Fitting an antibody to the surface of SdhE

The antibody Fv in this post covers a patch of helices and neighbouring loops on SdhE, an FAD assembly factor from Gammaproteobacteria. It is a mixed surface, with hydrophobic side chains lying among acidic and basic ones. All structures and binding effects here are model predictions, not experimental findings.

Target sequence: MDYNTGMLSEIAYKKLLWHSRRGMWELDILLLPFAEQQLLTLGESEQRLYERLLSEEDQDLFACLVERAVHPDPELQALVVKIREFSKSGVKRPH

Starting design: VH: EVQLVQSGAEVKKPGSSVKVSCKASGGIFSRNTISWVRQAPGQGLEWMGGIIIILDIANYAQKFQGRVTITADESTSTAYMELSSLRSEDTAVYYCARSPPGTKVLNFDSWGQGTLVTVSS VL: NFMLTQPHSVSESPGKTVTISCTRSSGSIGDNDVYWYQQRPGSAPTTVIYRNTNRRSGVPDRFSGSIDSSSNSASLTISGLKTEDEADYYCQSVDNSVAATVFGGGTKLTVL

A model of the two together, with the target as the first chain:
């Protein structure tokens, strides 16, 4: 089994998963399912973009992910759109 | 200050569905998160799910997954909860409750008056 | 994936003090803020304490909230009990692991 395909190590992925939990309901609903179900299927460059996105402050993430503000970095904006579109696919988190 | 007014009481037969409405006023509708919480007679509060209105994204408690649908209509400033395949144990008062945007946790700072749904054979 | 456990009922005389506990079954009580709701018969719940210790505007200062890490619990304390304090009280927190809200089972407060 390929443990590492030149992308995230298991430790690095767990750190990103942990940082995906912002403690803000709107952000957690968008970020946690994406990190758990989509992030590892992305190429290395998009995974690095996700890491950069998580470095943003919660208020800035709320603006672009929830309030539909356009992120000034076009690559991060494309990832924001992907996250929002994934959440619309009906993937739900159990209680 | 957001106010929530719910539709009236309903009596339903087992196996049917119910759709309860929750009209919001006193703010920008799309900036709300609306949750549904039910309370069976003599029992405690039970969260069913909620919707982020601006994104049209709902999240449901596992117990209700597959039976509940939560939606919102921006043109009428109204959220809806539909519960299908009703059983007698679904007899309860159903509340809608609002959380303000950008909060770190779902805190319910406004509640509707409640809608009694009675499921009887 | 945690539960919040409250006593089913508590009672005390007017003028006395009562404490209602809210014990978290797994993980730390300090990981998430705790909210307290009061529900009088026939009415919707209303917030009395938000973010562990803060009183909502209009709530008397005889209501207080606290966190005890050693017992992994939150508490609602009501001093100088009055008959209008008779109600059901619920604690609430968020389970980050599933992005869902959790209510305690509720406590019926009787003022004798």
């Amino acid at each position: 089994m390929d443990y590492n395909t030149g992308m995230l190590s298991e430790i690095a992925y767990k750190k990103l998963l942990w940082h995906s939990r912002r403690g803000m309901w709107e952000l957690d609903i968008l970020l946690l399912p994406f990190a758990e179900q989509q992030l590892l299927t992305l190429g290395e460059s998009e995974q690095r973009l996700y890491e950069r996105l998580l470095s943003e402050e919660d208020q800035d993430l709320f603006a672009c992910l929830v309030e539909r503000a356009v992120h000034p970095d076009p690559e991060l904006q494309a990832l924001v759109v992907k996250i929002r579109e994934f959440s619309k696919s009906g993937v739900k988190r159990p209680h | 200050e957001v106010q929530l007014v719910q539709s009236g009481a309903e009596v339903k037969k087992p196996g049917s569905s119910v759709k309860v409405s929750c009209k919001a006023s006193g703010g920008i509708f799309s900036r709300n998160t609306i949750s549904w919480v039910r309370q069976a007679p003599g029992q405690g509060l039970e969260w069913m799910g909620g919707i982020i209105i601006i994104l049209d994204i709902a999240n449901y408690a596992q117990k209700f997954q597959g039976r509940v649908t939560i939606t919102a209509d921006e043109s009428t400033s109204t959220a809806y909860m539909e519960l299908s395949s009703l059983r007698s144990e679904d007899t309860a008062v159903y509340y809608c409750a609002r959380s303000p945007p950008g909060t770190k946790v779902l805190n319910f700072d406004s509640w509707g008056q409640g809608t009694l749904v009675t499921v009887s054979s | 994936n945690f539960m919040l456990t409250q006593p089913h009922s508590v009672s005390e005389s007017p003028g006395k003090t009562v404490t209602i506990s809210c014990t978290r079954s797994s993980g730390s009580i300090g990981d998430n803020d705790v909210y307290w709701y009061q529900q009088r018969p026939g009415s919707a719940p209303t917030t009395v304490i938000y973010r562990n210790t803060n009183r909502r505007s209009g709530v008397p200062d005889r209501f207080s909230g606290s966190i005890d890490s050693s017992s992994n619990s939150a508490s609602l304390t009501i001093s100088g009990l009055k008959t209008e304090d008779e109600a059901d009280y619920y604690c609430q927190s968020v389970d980050n692991s599933v992005a869902a809200t959790v209510f305690g089972g509720g406590t019926k407060l009787t003022v004798l």

Residues are numbered sequentially along each chain, not by an antibody scheme. Each mutant is made from, and compared with, the current lead, initially the starting design.

Q: What does heavy-chain Thr33Trp do in CDR-H1?

A: The predicted effect is negative. Threonine rests against target Trp25, whereas the mutant cannot be placed on SdhE with confidence. The large indole may crowd a space that suits a small residue, though there are no reliable new contacts to confirm this.

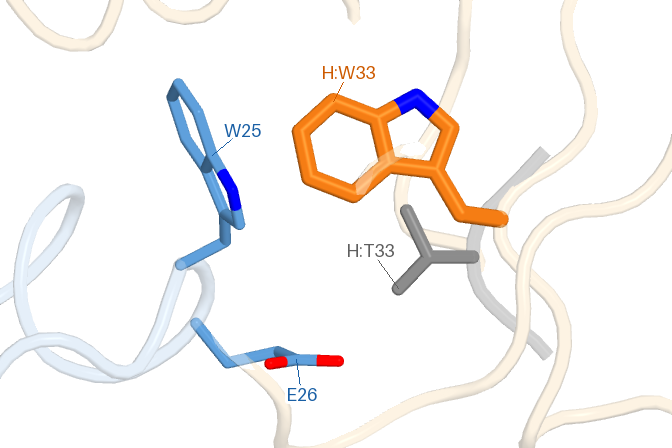
Heavy-chain Thr33Trp, with the old side chain in gray, the new one in orange, and target Trp25 and Glu26 in blue. Dashes in these pictures mark polar contacts in a single prediction; the text goes by what most predictions agree on, which may be fewer bonds.

Q: How does heavy-chain Leu55Tyr fare in CDR-H2?

A: It has a negative predicted effect. Leucine meets target Leu30 and Val66, a natural match of aliphatic side chains. With tyrosine, no dependable binding arrangement emerges, perhaps because the rigid ring and polar tip fit this patch poorly.

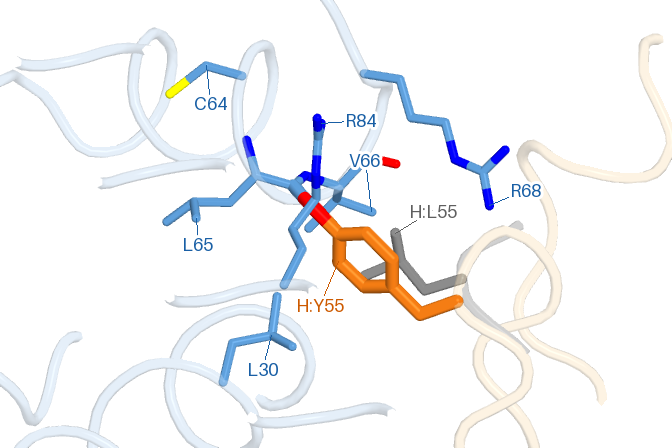
Heavy-chain Leu55Tyr with target residues including Leu30, Leu65 and Val66.

Q: What about heavy-chain Ile52Asn, in the same loop?

A: The prediction is negative, so the starting design remains the current lead. Isoleucine lies against target Glu26 and Ile29, but how the mutant sits on SdhE is uncertain. A polar amide is plausibly a poor substitute for that nonpolar surface.

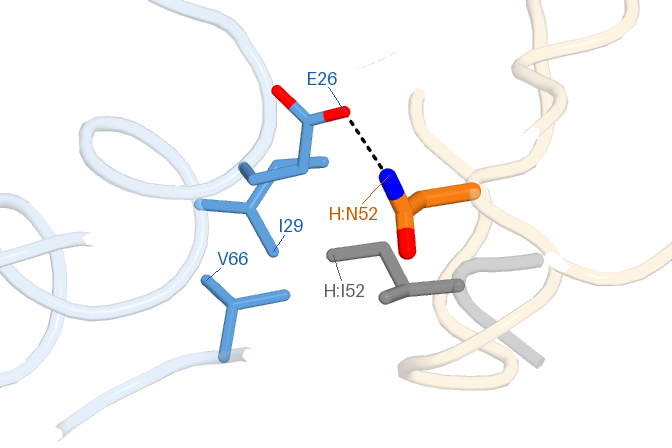
Heavy-chain Ile52Asn with target Glu26, Ile29 and Val66.

Q: What happens with light-chain Ala99Leu in CDR-L3?

A: The predicted effect is positive, and this mutant becomes the current lead. Alanine only grazes target Trp25, Asp28, Ile29 and Arg93, while leucine settles against Asp28, Ile29, Leu32 and Arg93. Elsewhere, heavy-chain Ile54 loses a backbone hydrogen bond to target Arg68, and heavy-chain Pro101 stops leaning on target Phe62. Filling the gap beside the target helix apparently outweighs those losses.

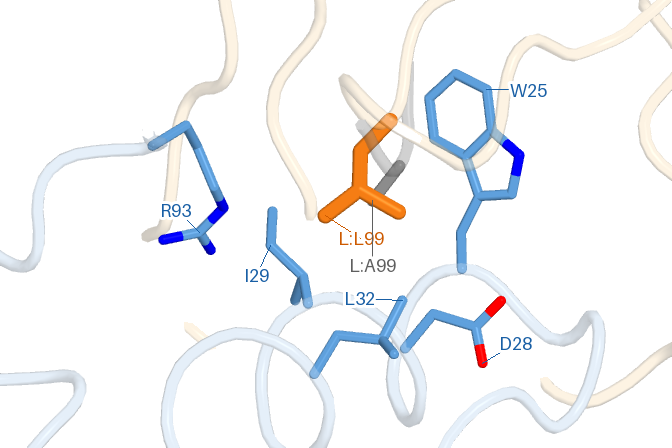
Light-chain Ala99Leu with target Trp25, Asp28, Ile29, Leu32 and Arg93.

Q: How does light-chain Asn32Pro in CDR-L1 compare?

A: Its predicted effect is neutral, and it is not kept. Neither residue makes lasting contact with the target in this design. Proline restricts the backbone and removes a polar side chain, but the loop seems to tolerate both changes.

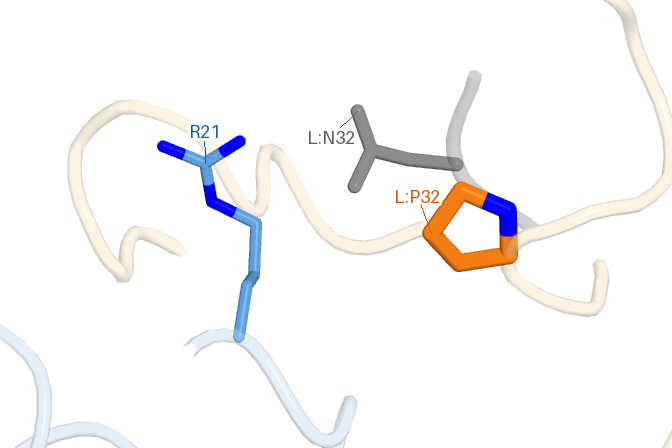
Light-chain Asn32Pro with target Arg21.

Q: What comes of light-chain Thr101Met in CDR-L3?

A: A positive predicted effect carries this mutation into the current lead. Threonine has no stable partner on SdhE, but methionine reaches target Trp25, while heavy-chain Leu106 loses its close contact with that residue. Methionine is long, flexible and well suited to lying against an aromatic ring, which may explain the gain.

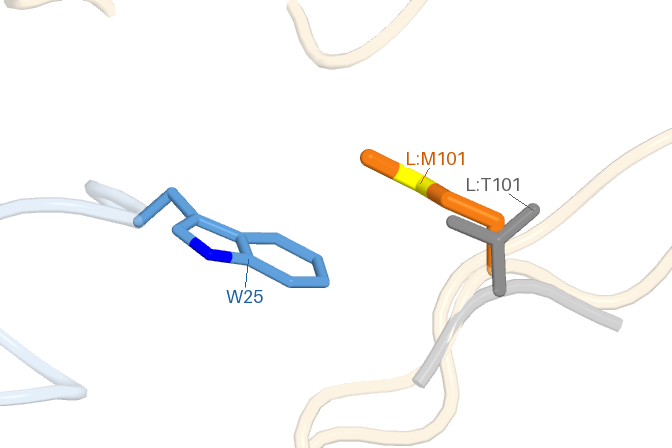
Light-chain Thr101Met with target Trp25.

Q: In CDR-H3, what does heavy-chain Gly102Tyr do?

A: The effect is predicted to be negative. Glycine makes backbone hydrogen bonds to target Glu26 and Gln59. Tyrosine keeps the Glu26 bond and presses against target Met24, Gln59 and Phe62, but loses the Gln59 bond. Nearby, heavy-chain Lys104 shifts its packing from target Gly23 to Met24. The ring probably disturbs a close backbone fit that is worth more than the added surface.

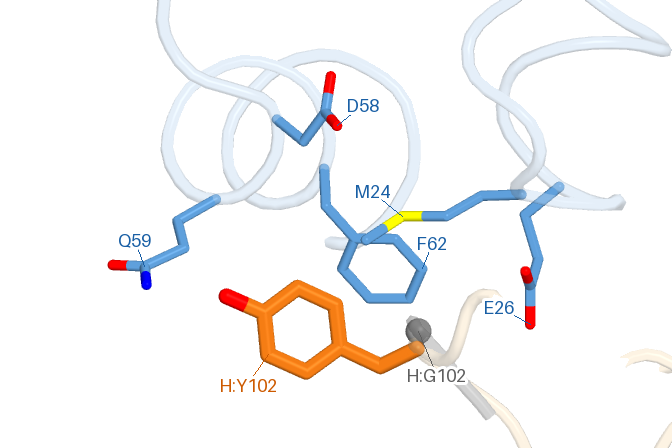
Heavy-chain Gly102Tyr with target Met24, Glu26, Asp58, Gln59 and Phe62.

Q: And heavy-chain Leu106Trp, further along CDR-H3?

A: The prediction is neutral, so leucine stays. In the current lead it merely brushes target Gly23 and Trp25. Tryptophan covers target Gly23, Met24 and Trp25 and forms a hydrogen bond to the Gly23 backbone. The contacts do not explain why this brings no advantage.

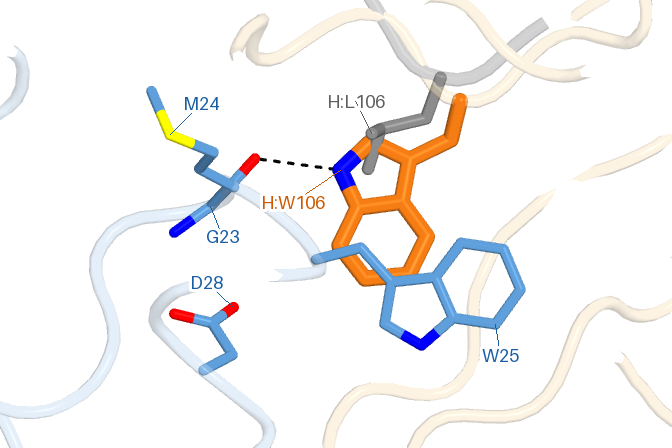
Heavy-chain Leu106Trp with target Gly23, Met24, Trp25 and Asp28.

Q: What is the effect of heavy-chain Lys104Ser, also in CDR-H3?

A: It is predicted to be negative. Lysine forms a salt bridge with target Asp58, bonds to the backbone of target Arg22 and lies along Gly23. Serine replaces these with a hydrogen bond between its own backbone and that of target Met24, while heavy-chain Leu106 regains target Trp25. Neither seems to make up for lysine's reach and positive charge.

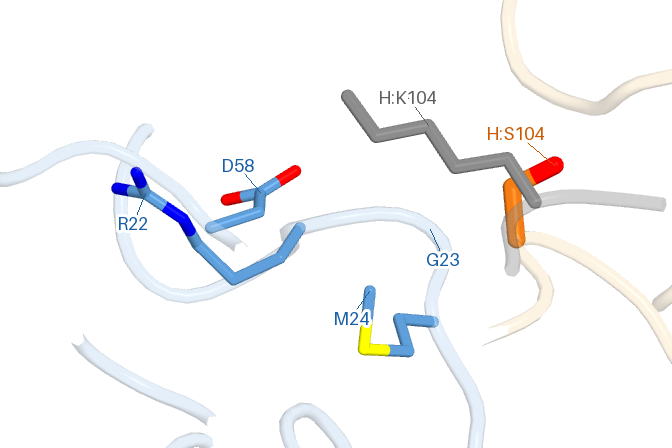
Heavy-chain Lys104Ser with target Arg22, Gly23, Met24 and Asp58.

Q: How does heavy-chain Leu55Asn turn out in CDR-H2?

A: This mutation has a negative predicted effect. In the current lead, leucine nestles against target Glu26, Leu30 and Val66, all of which asparagine only skims. Heavy-chain Ile57 picks up target Leu30 and Ser87, apparently without compensating. Taken with the tyrosine mutant, this suggests that the site prefers a medium-sized aliphatic side chain.

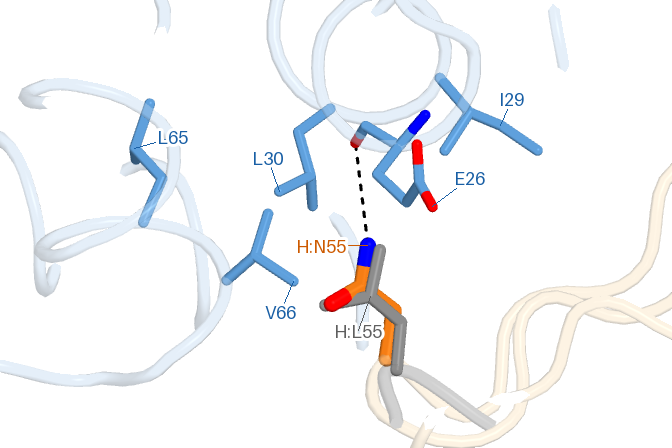
Heavy-chain Leu55Asn with target Glu26, Ile29, Leu30, Leu65 and Val66.

Q: What does light-chain Asn96Tyr do in CDR-L3?

A: The predicted effect is strongly positive, making this mutant the current lead. Asparagine hardly reaches target Asp28 and Leu32. Tyrosine fits against both, as well as target Arg21, and forms a hydrogen bond to Asp28. CDR-L1 joins in, with light-chain Asp31 making a backbone hydrogen bond to target Arg21 and light-chain Asn32 also bonding to that arginine.

The heavy chain adjusts too: its Leu106 regains target Trp25, while its Trp47, Leu55 and Ile57 lose packing against target Trp25, Glu26 and Ile29, respectively. The likely source of the gain is a ring that fills open space, together with the polar network that forms around it.

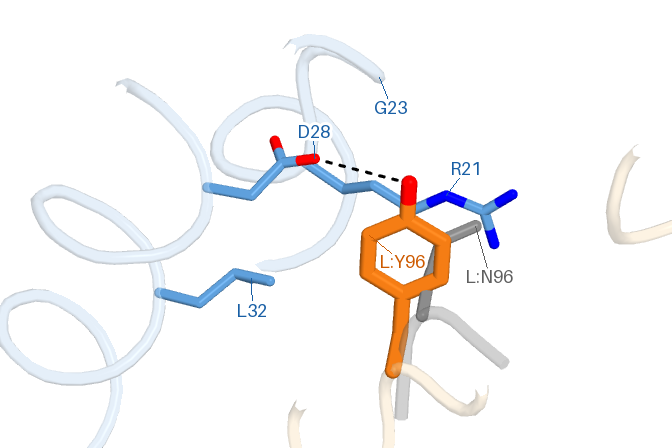
Light-chain Asn96Tyr with target Arg21, Gly23, Asp28 and Leu32.

Q: What about light-chain Tyr96Phe at that same position?

A: Here the predicted effect is negative, and tyrosine is retained. Phenylalanine still meets target Arg21 and Asp28, and adds Gly23 and a backbone hydrogen bond to Arg93, but it loses the Asp28 bond and the Leu32 contact. Heavy-chain Ile57 and light-chain Leu99 gain packing against target Ile29 and Asp28, respectively. Since the side chains differ only by a hydroxyl, that group appears to matter, probably through its bond to target Asp28.

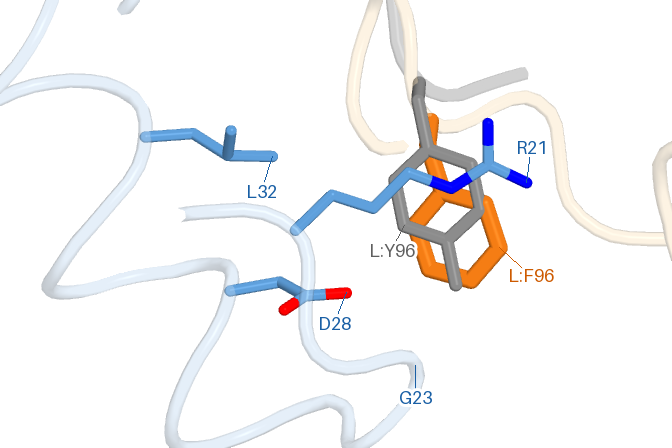
Light-chain Tyr96Phe with target Arg21, Gly23, Asp28 and Leu32.

Q: How does heavy-chain Arg31Ile fare in CDR-H1?

A: It comes out neutral in the prediction, leaving arginine in place. A salt bridge to target Glu67 gives way to hydrophobic contact with target Phe62. These different interactions may be of similar value, although light-chain Leu99 also loses its contact with target Trp25.

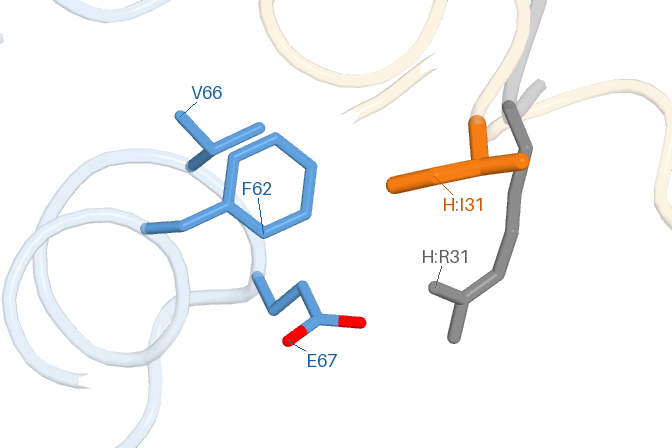
Heavy-chain Arg31Ile with target Phe62, Val66 and Glu67.

Q: What follows from heavy-chain Ile54Leu in CDR-H2?

A: The predicted effect is neutral, and the current lead stands. Both isomers sit against target Val66, so this contact seems indifferent to where the side chain branches.

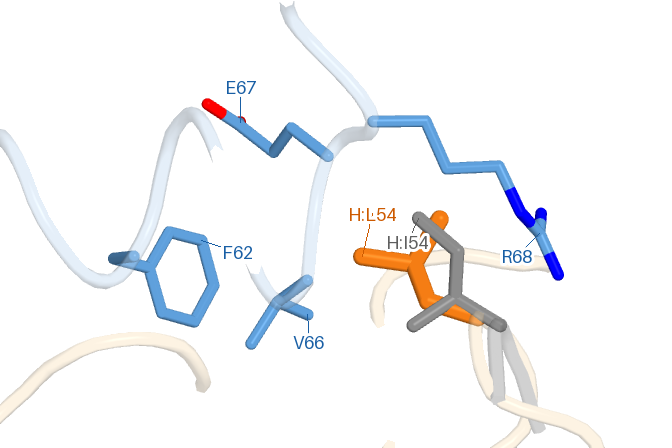
Heavy-chain Ile54Leu with target Phe62, Val66, Glu67 and Arg68.

Q: What happens with light-chain Asn32Lys in CDR-L1?

A: A negative effect is predicted. Asparagine now forms a hydrogen bond to target Arg21, and lysine instead puts a positive charge beside that positive residue. The bonds from light-chain Asp31 to target Arg21 and from light-chain Tyr96 to target Asp28 also disappear, suggesting that repulsion unsettles the whole network. Proline's neutral result at this position comes from a design in which that network has not yet formed.

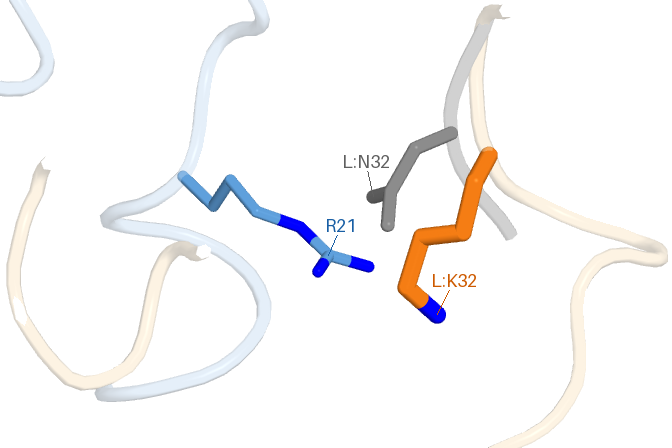
Light-chain Asn32Lys with target Arg21.

Q: How does light-chain Ser97Thr in CDR-L3 compare?

A: With a neutral predicted effect, it is not carried forward. Serine has no persistent target contact in the current lead, and threonine only glances off target His95. The extra methyl group seems to find little to do.

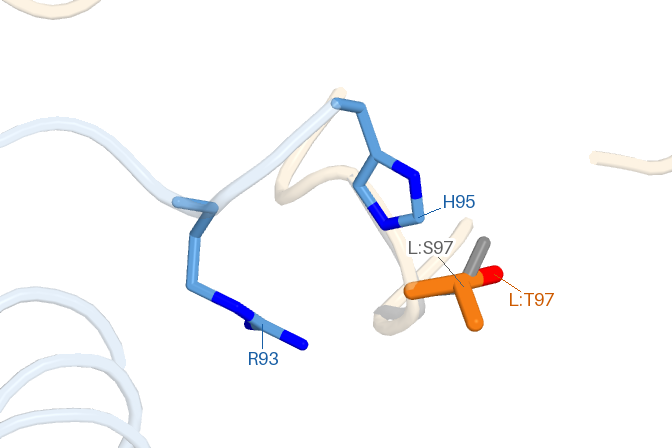
Light-chain Ser97Thr with target Arg93 and His95.

The best design overall combines light-chain Ala99Leu, Thr101Met and Asn96Tyr, all in CDR-L3, with an unchanged heavy chain. Its predicted binding is far better than that of the starting design, and its interface is modelled with confidence.

Final design: VH: EVQLVQSGAEVKKPGSSVKVSCKASGGIFSRNTISWVRQAPGQGLEWMGGIIIILDIANYAQKFQGRVTITADESTSTAYMELSSLRSEDTAVYYCARSPPGTKVLNFDSWGQGTLVTVSS VL: NFMLTQPHSVSESPGKTVTISCTRSSGSIGDNDVYWYQQRPGSAPTTVIYRNTNRRSGVPDRFSGSIDSSSNSASLTISGLKTEDEADYYCQSVDYSVLAMVFGGGTKLTVL

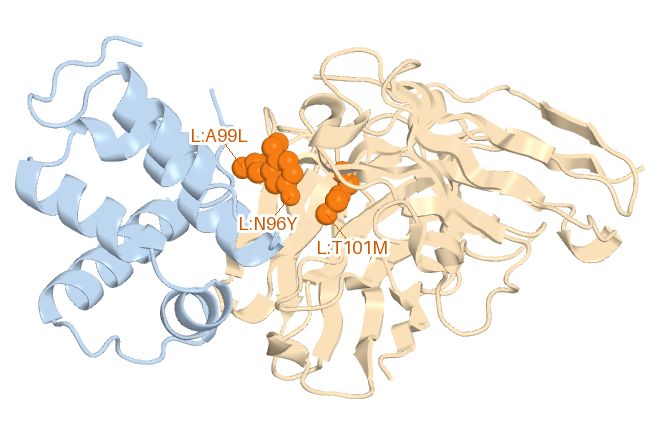
The whole final complex, with SdhE in pale blue, the antibody in pale orange and the side chains that differ from the start as orange spheres.

So what does SdhE want from a binder? On the light chain, the predictions favor side chains long enough to reach the helix bearing target Trp25, Asp28 and Ile29. Light-chain Tyr96 supplies both a ring and a hydrogen bond to target Asp28, supported by light-chain Asp31 and Asn32 at target Arg21. Hydrophobic light-chain Leu99 ends up against target Trp25, Ile29 and Pro33, and light-chain Met101 adds cover for the tryptophan.

On the heavy chain, they favor aliphatic Ile52 and Leu55 facing target Ile29, Leu30 and Val66. They also favor keeping heavy-chain Thr33 and Gly102 small, and heavy-chain Lys104 long and positive opposite target Asp58. Heavy-chain positions 31, 54 and 106 and light-chain position 97 tolerate the alternatives tried.

The predictions argue against aromatic bulk at heavy-chain 33, 55 and 102, short polar residues at heavy-chain 52, 55 and 104, removal of the light-chain Tyr96 hydroxyl, and positive charge beside target Arg21. Extra size appears most useful where it fills a gap with matching chemistry.